Engineer: The starting design is an antibody Fv against the C-terminal domain of the circadian clock protein KaiA from Synechocystis.

Starting design: VH: EVQLVESGGGLVQPGRSLRLSCAASGFTVRLRPMNWVRQAPGKGLEWVSGISALEDETSYADSVQGRFTISRDNGKNSLYLQMNSLRAEDTALYFCAKAKYINSYNSGFDVWGQGTMVTVSS VL: QSELTQPRSVSGSPGQSVTISCTGSSSYLGDGSYVHWYQQHPGKAPKLLISGNNRRPSGVPDRFSGSKSGNTASLTISGLQAEDEADYYCQSSDRGSPDAVFGTGTDVTVL

Target: KPSHFYRNFSPQEKQEYLEDLSSQYREIILSYFSDEGTVNDLLDQFVNQAFFADLAISQILEIHMELMDEFSQHLKLEGRSEEVLLDYRLVLIDILAHLGEMYRRSIPR

Here is the predicted structure of the unmutated complex.
């Protein structure tokens, strides 16, 4: 429904929505490589939310890049290698793959 | 600051109706699944009803199905519970609660009001 | 069909660990289900302690941990403190549905 699309949200709603997604994305990143596996549920939640709001893929990339910039600053202050940020690209790929599968399934056959 | 404030409780006779309100601040009620949860005196928590984010998809516990109606008014940033055909077993403290994320039920209810008391007694 | 069952009460001395179980059918606790835990002090609204089986919200002490395996979810309080004396509830959500169900509740006593 058009009223559910991100592009039709009010400016306040858009801000709340993106803050919500950014928080979820951070949670996914922090959980992705742990042995305690509920990350697929977090991924499904994020992907469903983005899909049904018709969120632009570029917005997801922006969320990722802003978070990577934040993590880069923290790693530099701690004197740690930033190589882990490359691993976080796997999270983005996984999200885009899930989202792509949803778009594939939505094509009429 | 995120807050939920319930109101509208009181003493009513069986068979009568009552409407509860929940005023939200610090977030947009349209963007969150919203819920009513009740607790009879000395008893545990019982989920009563929920309404989805963005759409008015509603769900009800079997014990209230057909008698209670959940709704929201986005202009007033408020949630409502219309309770018809009230019974003694509906006596409880009624809480309004929000889900953390817009369309996820796997995050639990992160903010609760303090509740409004409904007493159904002849 | 069964609801989510918790022990009526558990107790422990300060510094000890206690574990609260939450059991039910696979429709509530099986794969793809989410279990949340709430703490409720007398006269207060519930407070979310654990979401998504094992995730701690910001501000919740790390002595609280959750897990789910099989048809059992568990909340563990390590290093028990006096303020942990409260009622605790598990709650399950059905995947893709707004329906929710709460467990029977557990009274935790600090000796």
């Amino acid at each position: 429904k058009p009223s559910h699309f991100y592009r039709n949200f009010s400016p306040q709603e858009k801000q709340e929505y993106l803050e919500d997604l950014s928080s979820q994305y951070r949670e996914i990143i922090l959980s992705y490589f742990s042995d305690e596996g509920t990350v697929n549920d977090l991924l499904d939640q994020f992907v469903n939310q983005a899909f049904f709001a018709d969120l632009a893929i570029s917005q997801i990339l922006e969320i990722h890049m802003e978070l990577m910039d934040e993590f880069s600053q923290h790693l530099k202050l701690e004197g740690r290698s930033e190589e882990v940020l490359l691993d976080y690209r796997l999270v983005l790929i996984d999200i885009l793959a899930h989202l792509g599968e949803m778009y594939r399934r939505s094509i009429p056959r | 600051e995120v807050q939920l404030v319930e109101s509208g409780g009181g003493l009513v006779q069986p068979g009568r109706s009552l409407r509860l309100s929940c005023a939200a601040s610090g977030f947009t009620v349209r963007l969150r699944p919203m819920n009513w949860v009740r607790q009879a005196p000395g008893k545990g928590l019982e989920w009563v009803s929920g309404i989805s984010a963005l759409e008015d998809e509603t769900s009800y516990a079997d014990s209230v199905q057909g008698r209670f109606t959940i709704s929201r008014d986005n202009g007033k940033n408020s949630l409502y519970l219309q309770m018809n055909s009230l019974r003694a077993e509906d006596t409880a403290l009624y809480f309004c609660a929000k889900a953390k994320y817009i369309n996820s039920y796997n995050s639990g209810f992160d903010v609760w009001g303090q509740g409004t008391m409904v007493t159904v007694s002849s | 069909q069964s609801e989510l069952t918790q022990p009526r009460s558990v107790s422990g001395s300060p510094g000890q660990s206690v574990t609260i179980s939450c059991t039910g059918s696979s429709s509530y606790l099986g794969d793809g289900s989410y279990v949340h835990w709430y703490q409720q002090h007398p006269g207060k609204a519930p407070k979310l302690l654990i979401s998504g089986n094992n995730r701690r919200p910001s501000g919740v002490p790390d002595r609280f941990s959750g897990s789910k395996s099989g048809n059992t979810a568990s909340l563990t309080i390590s290093g028990l403190q006096a303020e942990d004396e409260a009622d605790y509830y598990c709650q399950s959500s059905d995947r893709g549905s707004p329906d929710a169900v709460f467990g029977t509740g557990t009274d935790v006593t600090v000796l």

How does it sit?

Analyst: Every structure and binding outcome here is computed, with no measurement behind it. Numbering is sequential along each chain. The antibody covers a largely helical, acidic surface. Heavy-chain CDR-H1 meets KaiA's Glu13 and Glu16, CDR-H2 rests on its loop residues His4 and Phe9, and CDR-H3 spans its Tyr17, Asp20, Gln24, Gln45 and Gln49. Light-chain Arg55 and Arg95 form salt bridges with target Glu27 and Asp41, respectively.

Engineer: What does heavy-chain Arg32→Tyr + Leu54→Phe do?

Analyst: Arg32 has no stable partner on KaiA, while Leu54 lies against target His4 and Phe9. The mutant is a predicted gain and becomes the current lead. Tyr32 hydrogen-bonds to target Glu16, and Phe54 keeps leucine's partners, whose rings may suit an aromatic neighbour. Neither change can be credited alone.

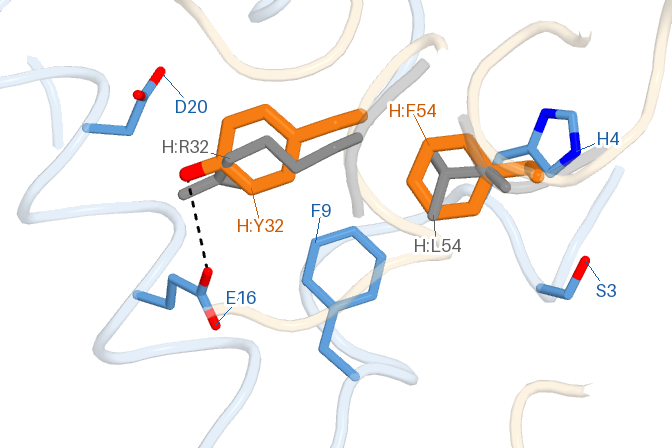
Heavy-chain Arg32→Tyr + Leu54→Phe, with old side chains gray, new ones orange, and target residues including His4, Phe9 and Glu16 blue. Throughout, dashed lines are the polar contacts of just the one model drawn; the text counts only contacts that most of the models share.

Engineer: And heavy-chain Ile102→Leu?

Analyst: Ile102 touches target Glu16, Tyr17 and Asp20, and its backbone hydrogen-bonds to Asp20 and Gln49. The result is a predicted loss. Leucine keeps the backbone bonds but loses the Glu16 contact, so branching farther from the backbone may fit less well.

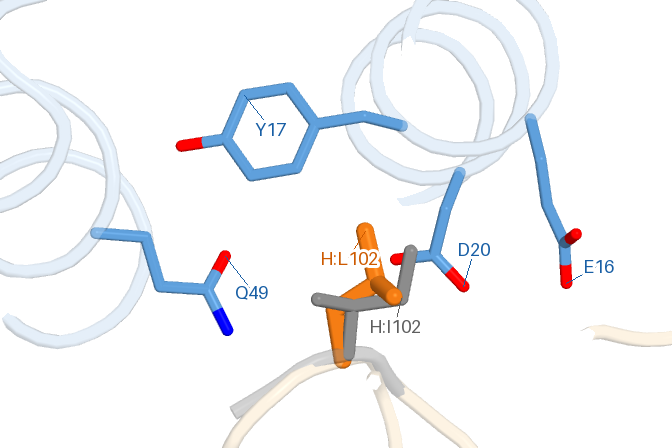
Heavy-chain Ile102→Leu beside target Glu16, Tyr17, Asp20 and Gln49.

Engineer: How about heavy-chain Thr28→Ser + Tyr101→Leu?

Analyst: Thr28 touches target Glu13 and hydrogen-bonds to Glu16. Tyr101 lies along target Asp20, Ser23 and Gln24 and hydrogen-bonds to Glu27. This is probably a predicted loss, so the current lead stays. Ser28 retains the Glu16 bonds, while Leu101 touches target Gln24 and Gln45 but cannot bond to Glu27. Losing the polar ring may matter, though the changes are not separated.

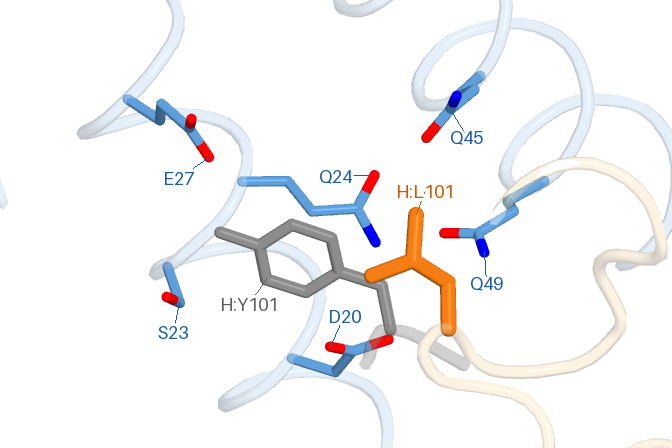
Heavy-chain Tyr101→Leu near target Asp20, Gln24, Glu27 and Gln45.

Engineer: What happens with heavy-chain Ser104→Asn?

Analyst: Ser104 touches and hydrogen-bonds to target Gln45. Predicted binding is essentially unchanged, and serine stays. Asparagine keeps the contact without the bond, while a salt bridge appears between heavy-chain Lys100 and target Glu27, perhaps compensating.

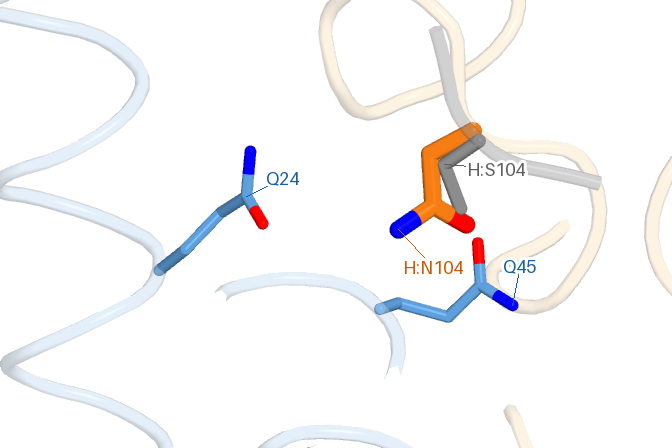
Heavy-chain Ser104→Asn with target Gln24 and Gln45.

Engineer: And light-chain Tyr34→Asn + Asn54→Lys?

Analyst: Tyr34 rests on target Asp41, and Asn54 hydrogen-bonds to target Glu36. The prediction is about level, so neither change is kept. Asn34 still touches Asp41, while Lys54 reaches target Thr38 and forms a salt bridge with Glu36. That bridge may barely repay the cost of shedding water, or losses elsewhere may offset it.

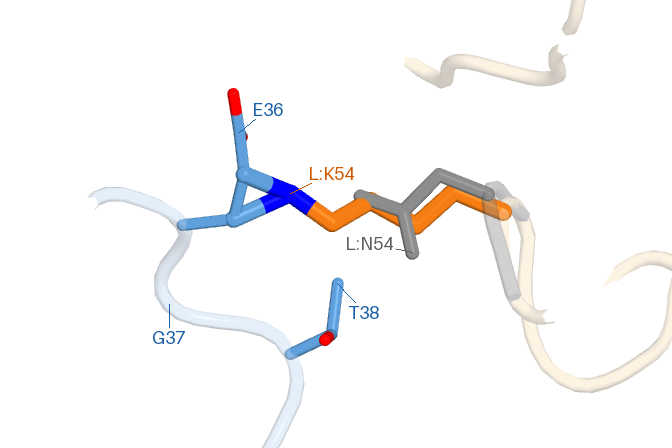
Light-chain Asn54→Lys beside target Glu36, Gly37 and Thr38.

Engineer: What about heavy-chain Ser104→Asp?

Analyst: This again replaces the serine bonded to target Gln45. It is roughly neutral in the predictions and is not carried forward. Aspartate, like asparagine, touches Gln45 without bonding, which suggests that the bond is dispensable.

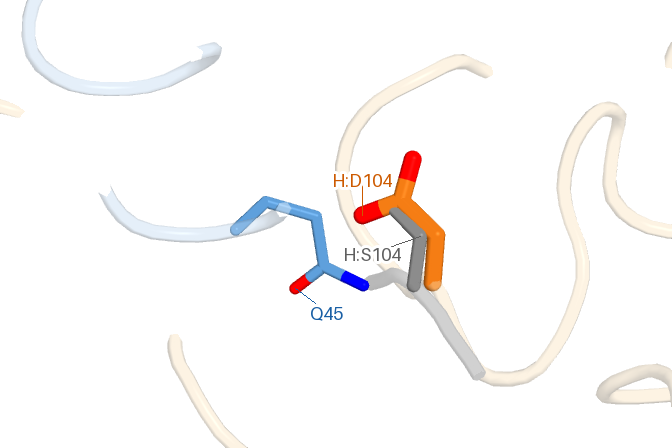
Heavy-chain Ser104→Asp next to target Gln45.

Engineer: How does heavy-chain Ile102→Val fare?

Analyst: The isoleucine sits against target Glu16, Tyr17 and Asp20. Shortening it brings a predicted gain, making this the current lead. Valine keeps Tyr17, Asp20 and the backbone bonds, and heavy-chain Phe54 and Asn103 now reach target Phe52. Valine and leucine both give up Glu16, so that contact cannot explain their difference. A compact, beta-branched side chain may let the loops settle better.

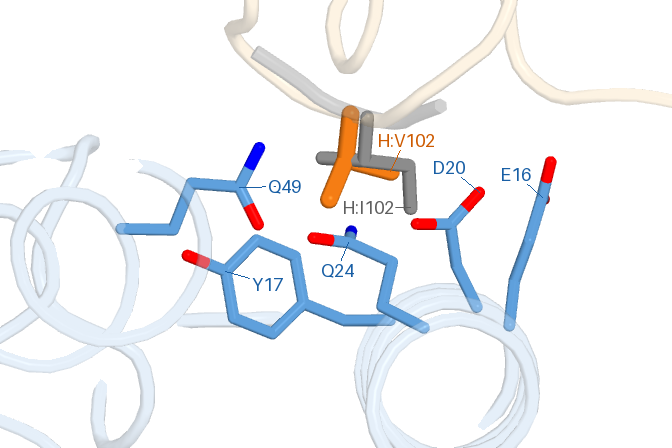
Heavy-chain Ile102→Val among target Glu16, Tyr17, Asp20 and Gln49.

Engineer: And heavy-chain Phe27→His?

Analyst: Phe27 only grazes target Glu16. Replacing it gives a predicted loss. Histidine is just as peripheral, but the contacts with target Phe52 go, as does heavy-chain Arg30's bond to target Ser3. The phenylalanine may support the shape of CDR-H1 from within.

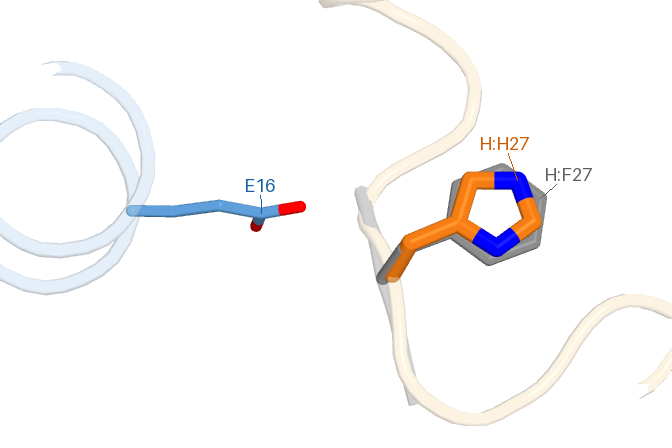
Heavy-chain Phe27→His near target Glu16.

Engineer: What does light-chain Arg55→Trp do?

Analyst: Arg55 forms a salt bridge with target Glu27 and leans on Leu42. A predicted loss follows. Tryptophan lies against target Glu27, Thr38 and Leu42, but its bulk apparently cannot replace the charge pairing.

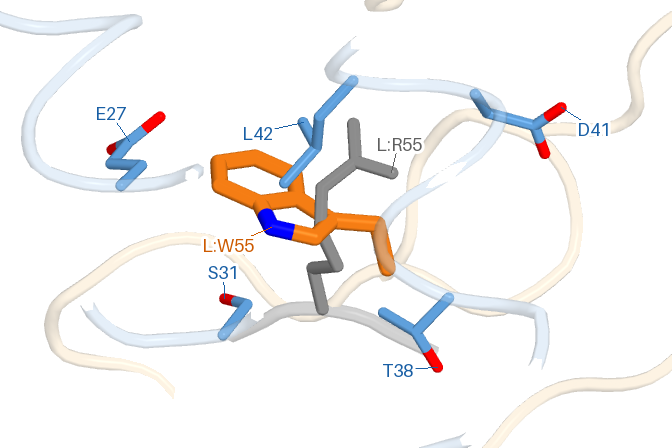
Light-chain Arg55→Trp with target Glu27, Thr38 and Leu42.

Engineer: How about heavy-chain Tyr101→His?

Analyst: In the current lead, Tyr101 touches target Asp20 and Gln24 and hydrogen-bonds to Glu27. There is a slight predicted gain, and the change is kept. Histidine holds the same packing partners and bonds to Asp20 instead, while heavy-chain Phe54 picks up target Tyr17. The shorter polar ring seems to suit the nearer acid.

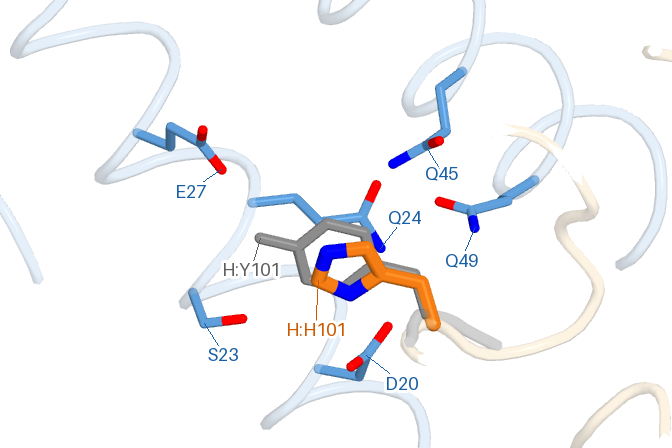
Heavy-chain Tyr101→His beside target Asp20, Gln24 and Glu27.

Engineer: And heavy-chain Val102→Ile + Asn106→Phe?

Analyst: Val102 rests on target Tyr17 and Asp20, and Asn106 just brushes target Gln45. Together the changes produce a large predicted loss. Ile102 regains target Glu16 and Phe106 lies against Gln45, but heavy-chain Arg30 and Tyr32 lose their hydrogen bonds to target Ser3 and Glu16. Added bulk in CDR-H3 may displace the neighbouring loop.

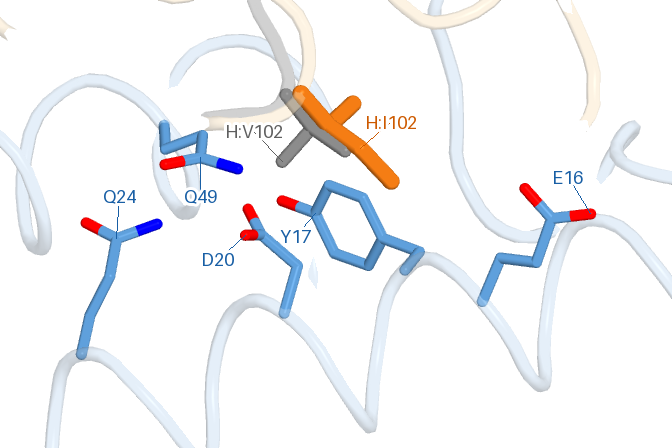
Heavy-chain Val102→Ile near target Glu16, Tyr17 and Asp20.

Engineer: What about heavy-chain Val102→Ile alone?

Analyst: It replaces the same valine against target Tyr17 and Asp20, and gives a predicted loss. Isoleucine adds target Glu16, but heavy-chain Phe54 loses target Tyr17 and Phe52, consistent with crowding. The paired mutant's larger loss suggests that Phe106 does further harm.

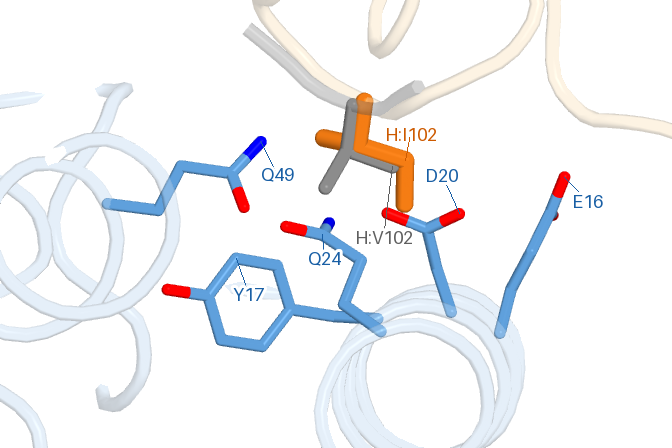
Heavy-chain Val102→Ile with target Glu16, Tyr17, Asp20 and Gln49.

Engineer: What happens with heavy-chain Phe27→Asn?

Analyst: Phe27 makes only glancing contact with target Glu16. The predicted loss is large. Asn27 hydrogen-bonds to target Gln12, but heavy-chain Thr28 loses its backbone bond to Glu16, and heavy-chain Phe54 leaves target Tyr17 and Phe52. As with histidine, a polar replacement probably removes the loop's hydrophobic support.

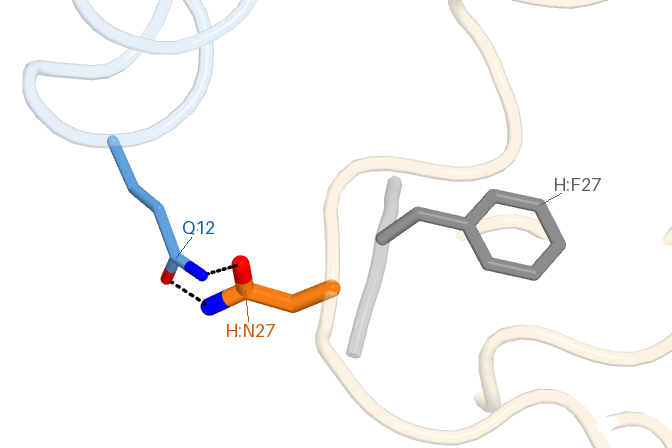
Heavy-chain Phe27→Asn near target Gln12, with the old binder overlaid on the new pose.

Engineer: And heavy-chain Arg30→Thr?

Analyst: Arg30 forms a salt bridge with target Glu13 and hydrogen-bonds to the backbone of target Ser3. This mutant shows a large predicted loss. Threonine scarcely reaches Glu13 and makes neither bond, presumably because it lacks both length and charge.

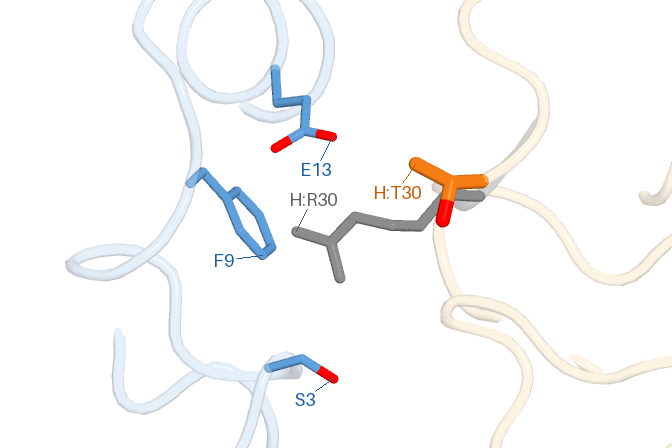
Heavy-chain Arg30→Thr beside target Ser3, Phe9 and Glu13.

Engineer: How does heavy-chain Arg30→Gly + His101→Tyr fare?

Analyst: Arg30 links target Ser3 and Glu13, while His101 bonds to target Asp20 and touches Gln24. The outcome is a large predicted loss. The antibody's placement is too uncertain for contacts to explain it. The earlier single changes point to the missing arginine as the likelier main cause.

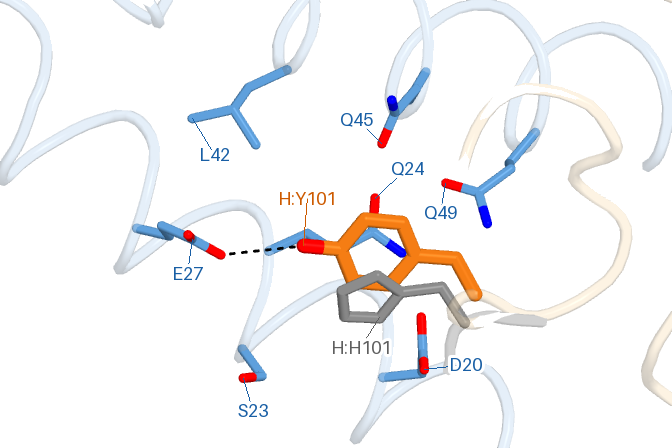
Heavy-chain His101→Tyr with target Asp20, Gln24 and Glu27.

Engineer: Which design comes out best overall?

Analyst: The one carrying heavy-chain Arg32→Tyr + Leu54→Phe + Tyr101→His + Ile102→Val, with the light chain unchanged. It is a large predicted gain over the start, and its interface is confidently modelled.

Final design: VH: EVQLVESGGGLVQPGRSLRLSCAASGFTVRLYPMNWVRQAPGKGLEWVSGISAFEDETSYADSVQGRFTISRDNGKNSLYLQMNSLRAEDTALYFCAKAKHVNSYNSGFDVWGQGTMVTVSS VL: QSELTQPRSVSGSPGQSVTISCTGSSSYLGDGSYVHWYQQHPGKAPKLLISGNNRRPSGVPDRFSGSKSGNTASLTISGLQAEDEADYYCQSSDRGSPDAVFGTGTDVTVL

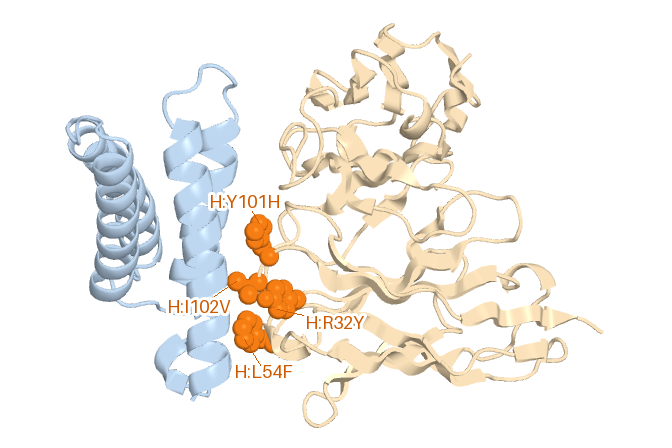
The whole final complex, with KaiA pale blue, the antibody pale orange, and side chains that differ from the start as orange spheres.

Engineer: So what does this target want from a binder?

Analyst: The predictions favor long, positive side chains at particular acids: heavy-chain Arg30 at target Glu13, and light-chain Arg55 at target Glu27. Positive charge does not help everywhere, since the mutant placing a lysine by target Glu36 comes out level.

In the centre, they favor compact heavy-chain Val102 against target Tyr17, its backbone bonded to target Asp20 and Gln49, and they slightly prefer heavy-chain His101 as a polar partner for Asp20. Heavy-chain Tyr32 and Phe54 are favored as a pair, the first bonding to target Glu16 and the second sitting among target His4, Phe9, Tyr17 and Phe52. Heavy-chain position 104 accepts serine, asparagine or aspartate.

They argue against removing the arginine at heavy-chain 30 or light-chain 55, enlarging heavy-chain 102 and probably 106, or swapping heavy-chain Phe27 for a polar residue, however little it touches KaiA. A new local contact can come at the expense of the fit of neighbouring loops.